# An antibody Fv against an iron-only hydrogenase system regulator

The starting design was an antibody Fv set against a helix and the neighbouring strand of an iron-only hydrogenase system regulator from the Terrabacteria group. The structures and the changes in binding described here were all predicted, not measured.

Target sequence, possibly a single domain: MYSIMAVKVEERVAKAPDLQEILTEHGCIIKTRVGLHETDAERCSMNGIIILHLHGEKEEFQKLYDEIVALDGITPKFIEF

Starting design: VH: EVQLVESGGGLVQPGGSLRLSCAASGFSLDDYAIHWVRQAPGKGLEWVGLILTYKGKKIYDPKFQDRATISADNSKNTAYLQMNSLRAEDTAVYYCARVSFLGFDYWGQGTLVTVSS VL: DIQMTQSPSSLSASVGDRVTITCRASRDVDDLVNWYQQKPGKAPKVLIYYTKNLEEGVPSRFSGSGSGTDYTLTISSLQPEDFATYYCLQRQSRLATFGQGTKVEIK

Predicted structure:
Amino acid sequence: MYSIMAVKVEERVAKAPDLQEILTEHGCIIKTRVGLHETDAERCSMNGIIILHLHGEKEEFQKLYDEIVALDGITPKFIEF
Amino acid sequence: EVQLVESGGGLVQPGGSLRLSCAASGFSLDDYAIHWVRQAPGKGLEWVGLILTYKGKKIYDPKFQDRATISADNSKNTAYLQMNSLRAEDTAVYYCARVSFLGFDYWGQGTLVTVSS
Amino acid sequence: DIQMTQSPSSLSASVGDRVTITCRASRDVDDLVNWYQQKPGKAPKVLIYYTKNLEEGVPSRFSGSGSGTDYTLTISSLQPEDFATYYCLQRQSRLATFGQGTKVEIK
């Protein structure tokens, strides 16, 4: 099955490696990843939105979601059509 | 059919300890986070913490951090809440819940813990 | 920690009344708010997830709305089985938090 998960990363945790480690561990179900950065008066910010295109089983999506939502300052949301 | 059944409640003296069980059926604990929520008599719901059974990662509300331990035994498909240094305000019904990406999906019927001299 | 301030703490209503319960978050929770119903002696039951989506089997008289910090549960025409306590829950952060509850009683 396919799904889309949006992941919002707050500025205060934008440099933390934990999210990337989780995405790497679940790489088999992540078919496409797109990062969207928020731009402001300062030149760069690591905070933003990551869009994940997922292909796998519902249990695999649930594990990924549960690991991401357990991180401080990081919010996963599934997109329902 | 998904079910969660809590057990291990009862009467405990102040300063004592108790271990609650949450037996799951109809699904594997490996696939879900298990949350513990309590409710004192006549009061609201209070989140205690969770375990990601797949990785053994545990998250606690800070007020319980020093005296609660959440664990799981995958061979028994059972999660546990250990509470130490119990006080009268810990008197509550304790629920476990299976969490989906849509919030709390399934709840047990709860187990009552009474802390009284 | 995200605080969820629920109001009113209790209300009295008659069958057929429109009931509105509000929940204010201490910060933006990205619409990640669920609503639960609890009857005495029973475990909570989810009514609404993601602010406005009805859980399967929930009557259409229940609805949810809101965004940012302000969220609302509405019962359009109160029925006898709706006398219960209602809770909001946020899960935008790793620490889930409940509102303190709203008891809906028969007048």

Residues are numbered sequentially along each chain, without an antibody numbering scheme.

The heavy chain covered the helix. Its D31 formed a salt bridge with target K63, K55 paired with target E25 and E67, and A33 and L52 rested on target D66. On the strand side, light-chain D30 paired with target K8, Y50 lay against target K77, and Q92 hydrogen-bonded to target T75. Each candidate was compared with the working design, the best one up to that point.

## CDR-H1 and CDR-L1

The first candidate changed A to L at heavy-chain position 33, and the modelled interaction got much weaker. Both residues packed against target D66 and hydrogen-bonded to it through the backbone, so the contacts did not explain the loss. Leucine may have been too bulky and nonpolar beside that carboxylate.

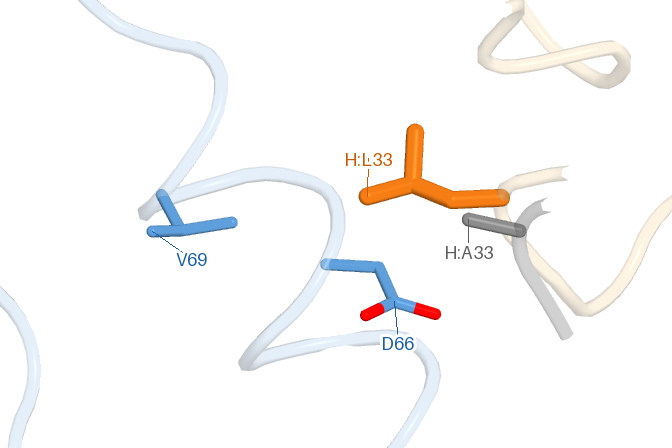
A to L at heavy-chain position 33, with the old side chain in gray, the new one in orange and target D66 and V69 in blue. In every panel, a dashed line is a polar contact in that particular model; the discussion ignores those that don't recur across predictions.

With L to W at light-chain position 32, the design was expected to be a much weaker binder. Leucine had only grazed target T75, P76 and K77. With tryptophan, the complex could not be placed reliably, perhaps because the large ring did not fit.

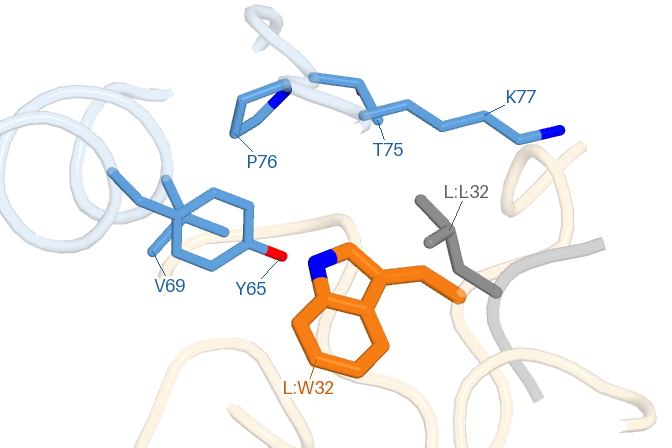
L to W at light-chain position 32, near target Y65, T75, P76 and K77.

Changing L to Y at the same position weakened the modelled interaction. Tyrosine packed against target Y65, K77 and F78 and hydrogen-bonded to the F78 backbone. However, light-chain D30 lost its salt bridge to target K8, and Q92 its hydrogen bond to target T75. Both aromatic results suggested that a ring here disturbed the surrounding fit.

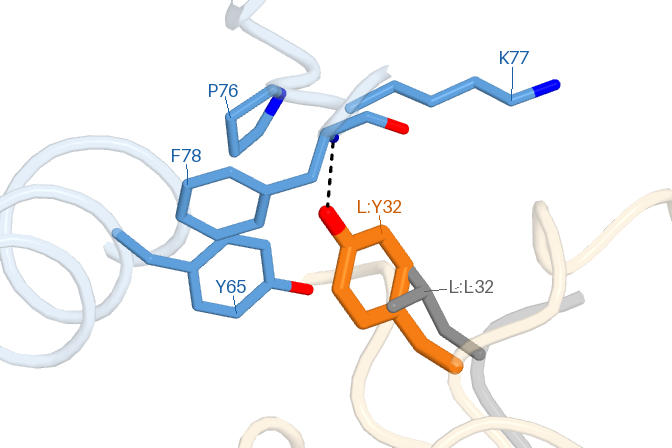
L to Y at light-chain position 32, near target Y65, K77 and F78, with the old binder laid onto the new pose.

Y to R at heavy-chain position 32 left predicted binding about the same. Arginine's long side chain rested on target Q62 as the ring had. Light-chain Y50 lost its hydrogen bond to the target F78 backbone at no evident cost.

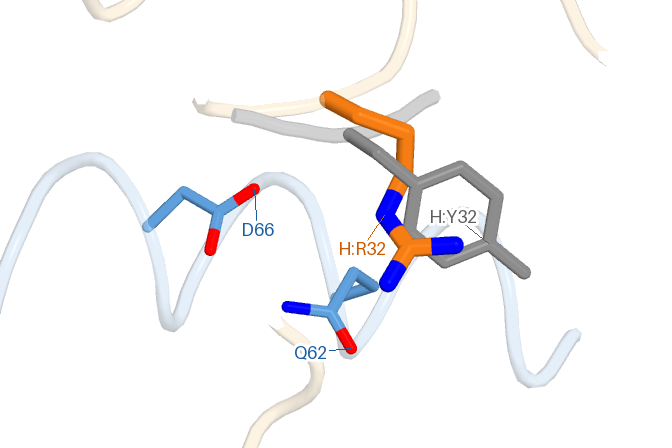
Y to R at heavy-chain position 32, beside target Q62 and D66.

## CDR-H3 and the light-chain rim

The candidate with S to V at heavy-chain position 100, in CDR-H3, was expected to be a weaker binder. Like serine, valine only brushed target Q62. It probably added bulk near the loop backbone without reaching far enough to pack.

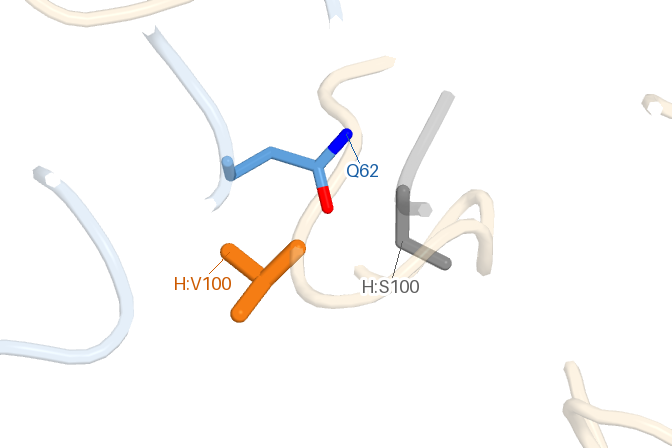
S to V at heavy-chain position 100, near target Q62.

After R to K at light-chain position 27, in CDR-L1, the modelled interaction held steady. Lysine formed a salt bridge with target E10, which arginine had hardly reached. Exposed charge pairs often contribute little because water competes for both partners.

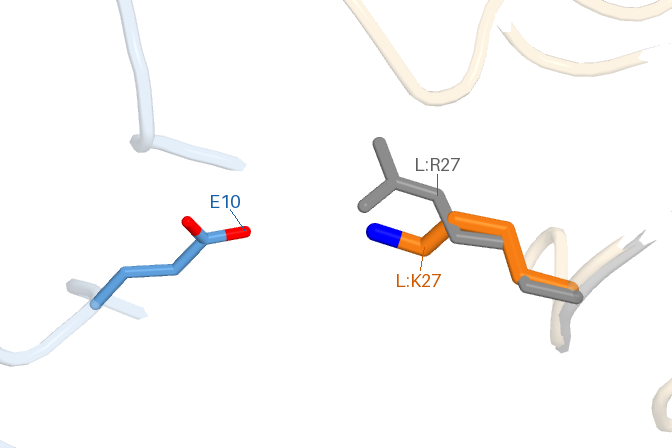
R to K at light-chain position 27, near target E10, with the old binder laid onto the new pose.

Y to M at light-chain position 49, in the framework, made little difference to predicted binding. Tyrosine had only skimmed target E80, and methionine kept no lasting contact. Light-chain Y50 also lost its bond to target F78, and Q92 its packing on target T75.

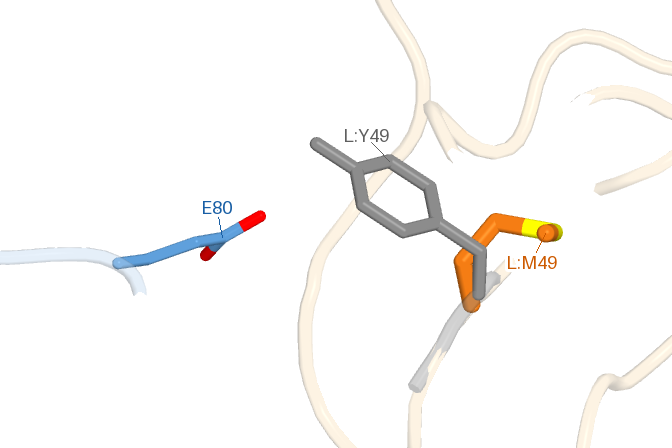
Y to M at light-chain position 49, near target E80.

Changing Q to A at light-chain position 92, in CDR-L3, left the modelled interaction much as it was. Glutamine had packed against and hydrogen-bonded to target T75. Alanine gave up the packing but bonded to T75 through its backbone, which needs no particular side chain.

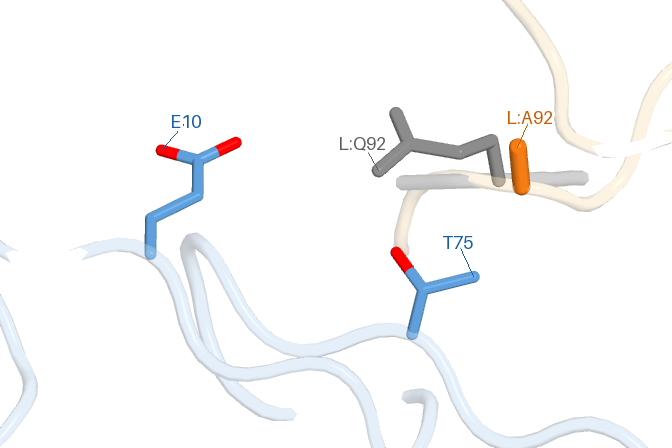
Q to A at light-chain position 92, with target E10 and T75.

## CDR-H3 and the neighbouring loops

With L to P at heavy-chain position 102, the modelled interaction got stronger, and this candidate became the working design. Neither residue made a persistent contact with the target, so the effect was presumably indirect. Proline restricts the backbone and may have held CDR-H3 in a suitable shape.

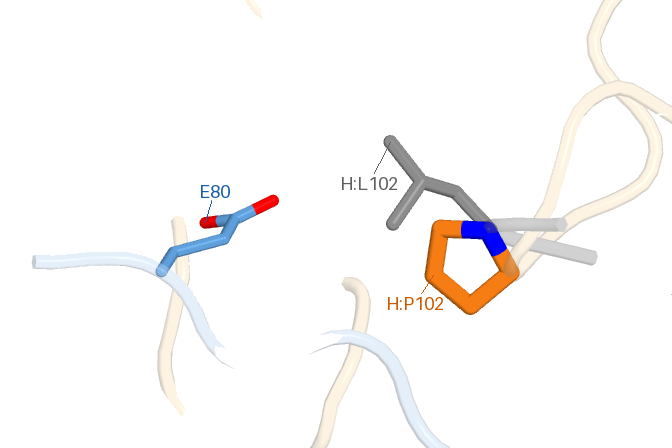
L to P at heavy-chain position 102, with target E80.

V to R at heavy-chain position 99 gave a design expected to be a weaker binder. Valine's backbone had hydrogen-bonded to target Q62, whereas arginine merely brushed Q62 and Y65. The long, charged side chain may have shifted the base of the loop.

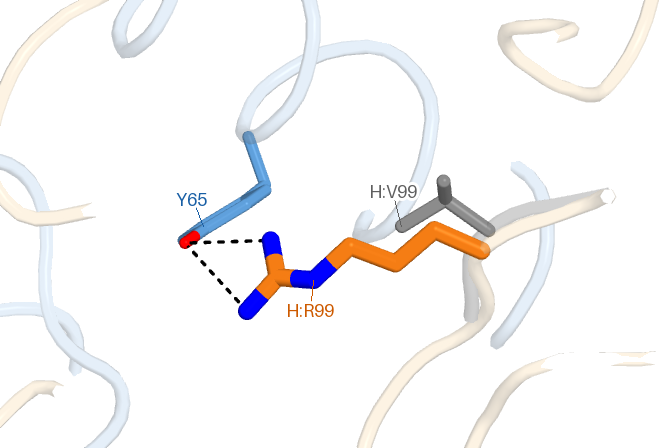
V to R at heavy-chain position 99, near target Y65.

Predicted binding stayed level after D to V at heavy-chain position 31. Valine still packed against target E59 but gave up the packing and salt bridge with K63, and heavy-chain A33 lost its backbone bond to target D66. Neither polar link appeared essential.

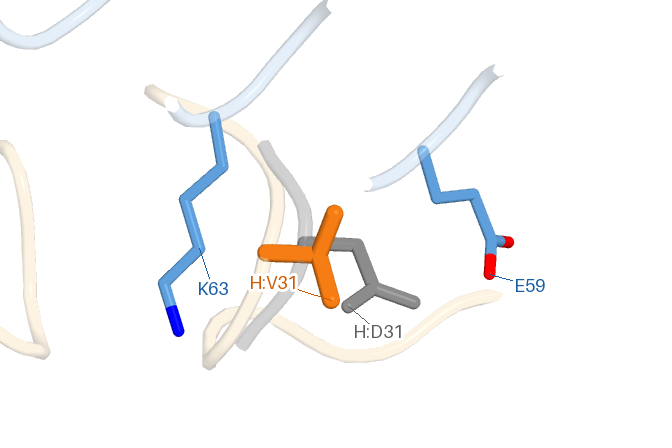
D to V at heavy-chain position 31, beside target E59 and K63.

Y to N at light-chain position 50, in CDR-L2, had no clear effect on the modelled interaction. Tyrosine had lain against target K77 and bonded to the F78 backbone, while the shorter asparagine made no steady contact. Light-chain Q92 also lost its backbone bond to target T75. The contacts did not reveal why these losses were tolerated.

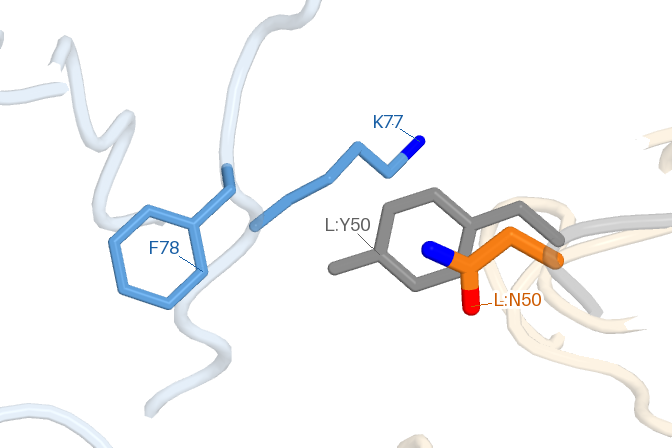
Y to N at light-chain position 50, near target K77 and F78.

The candidate with S to L at heavy-chain position 100 was expected to be a stronger binder, and it became the working design, retaining P102. Where serine had grazed target Q62, leucine packed against K58 and Q62, whose side chains offer nonpolar stretches. Leucine branches farther out than valine, which may explain their opposite outcomes, although valine had been tried without P102.

The wider interface shifted too. Heavy-chain F101 and light-chain Y49 settled against target E80, and heavy-chain K57 bonded to the target A70 backbone. In CDR-H1, D31 and Y32 lost packing on target E59 and Q62 respectively, and A33 lost its bond to target D66.

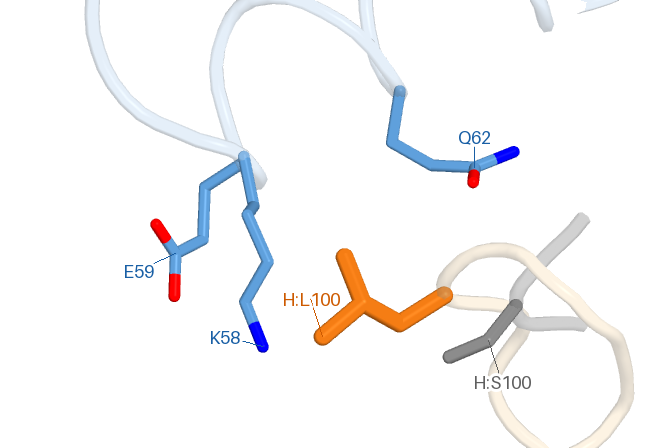
S to L at heavy-chain position 100, with target K58, E59 and Q62.

## The light chain along the target strand

Q to A at light-chain position 92, repeated in this background, again left predicted binding essentially unchanged. Alanine once more lost glutamine's packing on target T75 but made a backbone hydrogen bond to it.

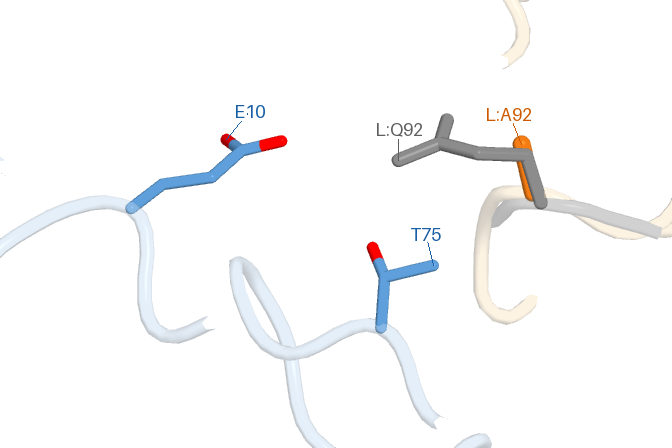
Q to A at light-chain position 92 in the L100 and P102 background, with target E10 and T75.

When Y was changed to L at light-chain position 49, the modelled interaction got much weaker. Tyrosine by now packed against and hydrogen-bonded to target E80, and leucine did neither. Packing was also lost between heavy-chain F101 and target E80, light-chain Y50 and target F78, and light-chain R91 and target V69, although the earlier CDR-H1 contacts returned. Methionine had been tolerated when Y49 scarcely met E80, so tyrosine probably mattered once it was engaged. Still, both the replacement and the background differed.

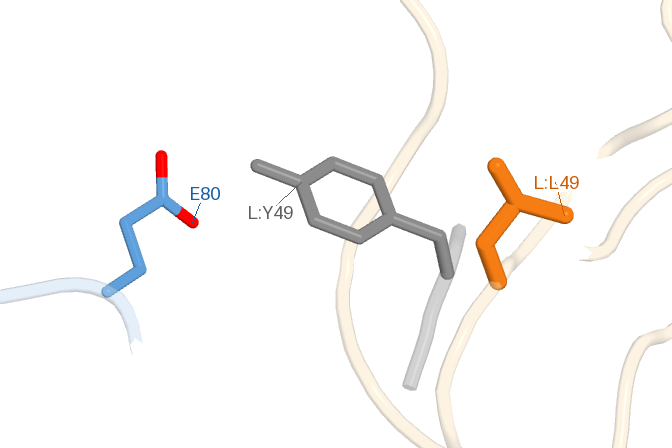
Y to L at light-chain position 49, near target E80.

S to T at light-chain position 93 produced no appreciable shift in the modelled interaction. Both small hydroxyl-bearing residues only skirted target V69, leaving the extra methyl group little to act on.

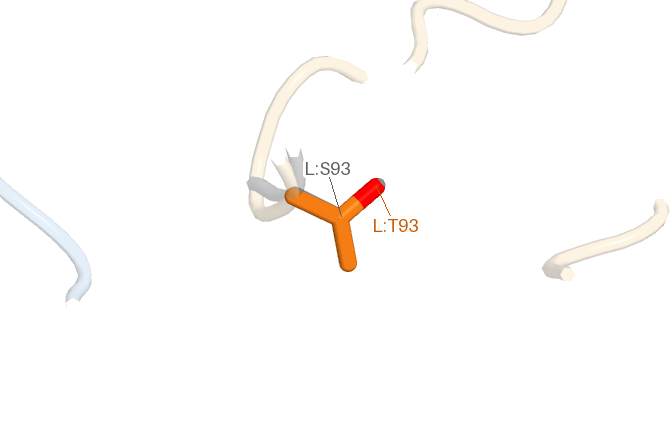
S to T at light-chain position 93, with no target residue close enough to be drawn.

## The whole interface

The best design carried S to L at heavy-chain position 100 and L to P at heavy-chain position 102. It was expected to be a stronger binder than the start, and its interface was modelled with confidence.

Final design: VH: EVQLVESGGGLVQPGGSLRLSCAASGFSLDDYAIHWVRQAPGKGLEWVGLILTYKGKKIYDPKFQDRATISADNSKNTAYLQMNSLRAEDTAVYYCARVLFPGFDYWGQGTLVTVSS VL: DIQMTQSPSSLSASVGDRVTITCRASRDVDDLVNWYQQKPGKAPKVLIYYTKNLEEGVPSRFSGSGSGTDYTLTISSLQPEDFATYYCLQRQSRLATFGQGTKVEIK

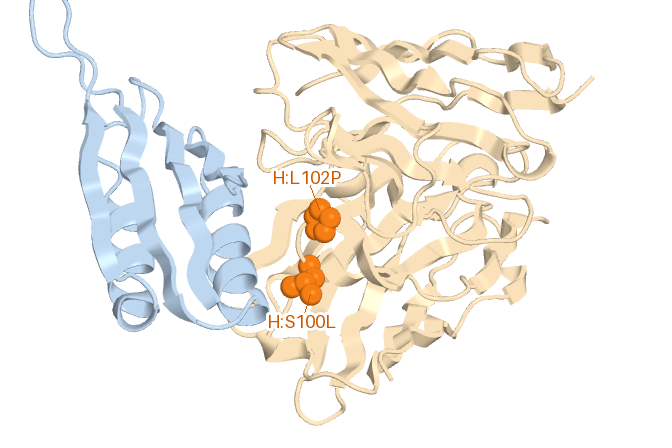
The final complex, with the target in pale blue, the binder in pale orange and the side chains that differ from the start as orange spheres.

The predictions favored a particular CDR-H3: valine over arginine at heavy-chain position 99, a leucine at 100 reaching target K58 and Q62, and proline at 102. With that loop in place, they favored tyrosine at light-chain position 49, whose ring and hydroxyl could both engage target E80. They also favored a small alanine at heavy-chain position 33, against target D66, and leucine at light-chain position 32, against target K77.

Other contacts persisted but were never varied directly. These included heavy-chain K55 with the acidic target E25 and E67, heavy-chain L52 on target D66 and E67, light-chain D30 with target K8, and light-chain R91 and R94 around target V69 to D72. Heavy-chain positions 31 and 32 and light-chain positions 27, 50, 92 and 93 tolerated the replacements tried.

The predictions argued against added bulk at heavy-chain position 33, valine at heavy-chain position 100, large aromatic rings at light-chain position 32, and giving up light-chain Y49 once it had engaged target E80.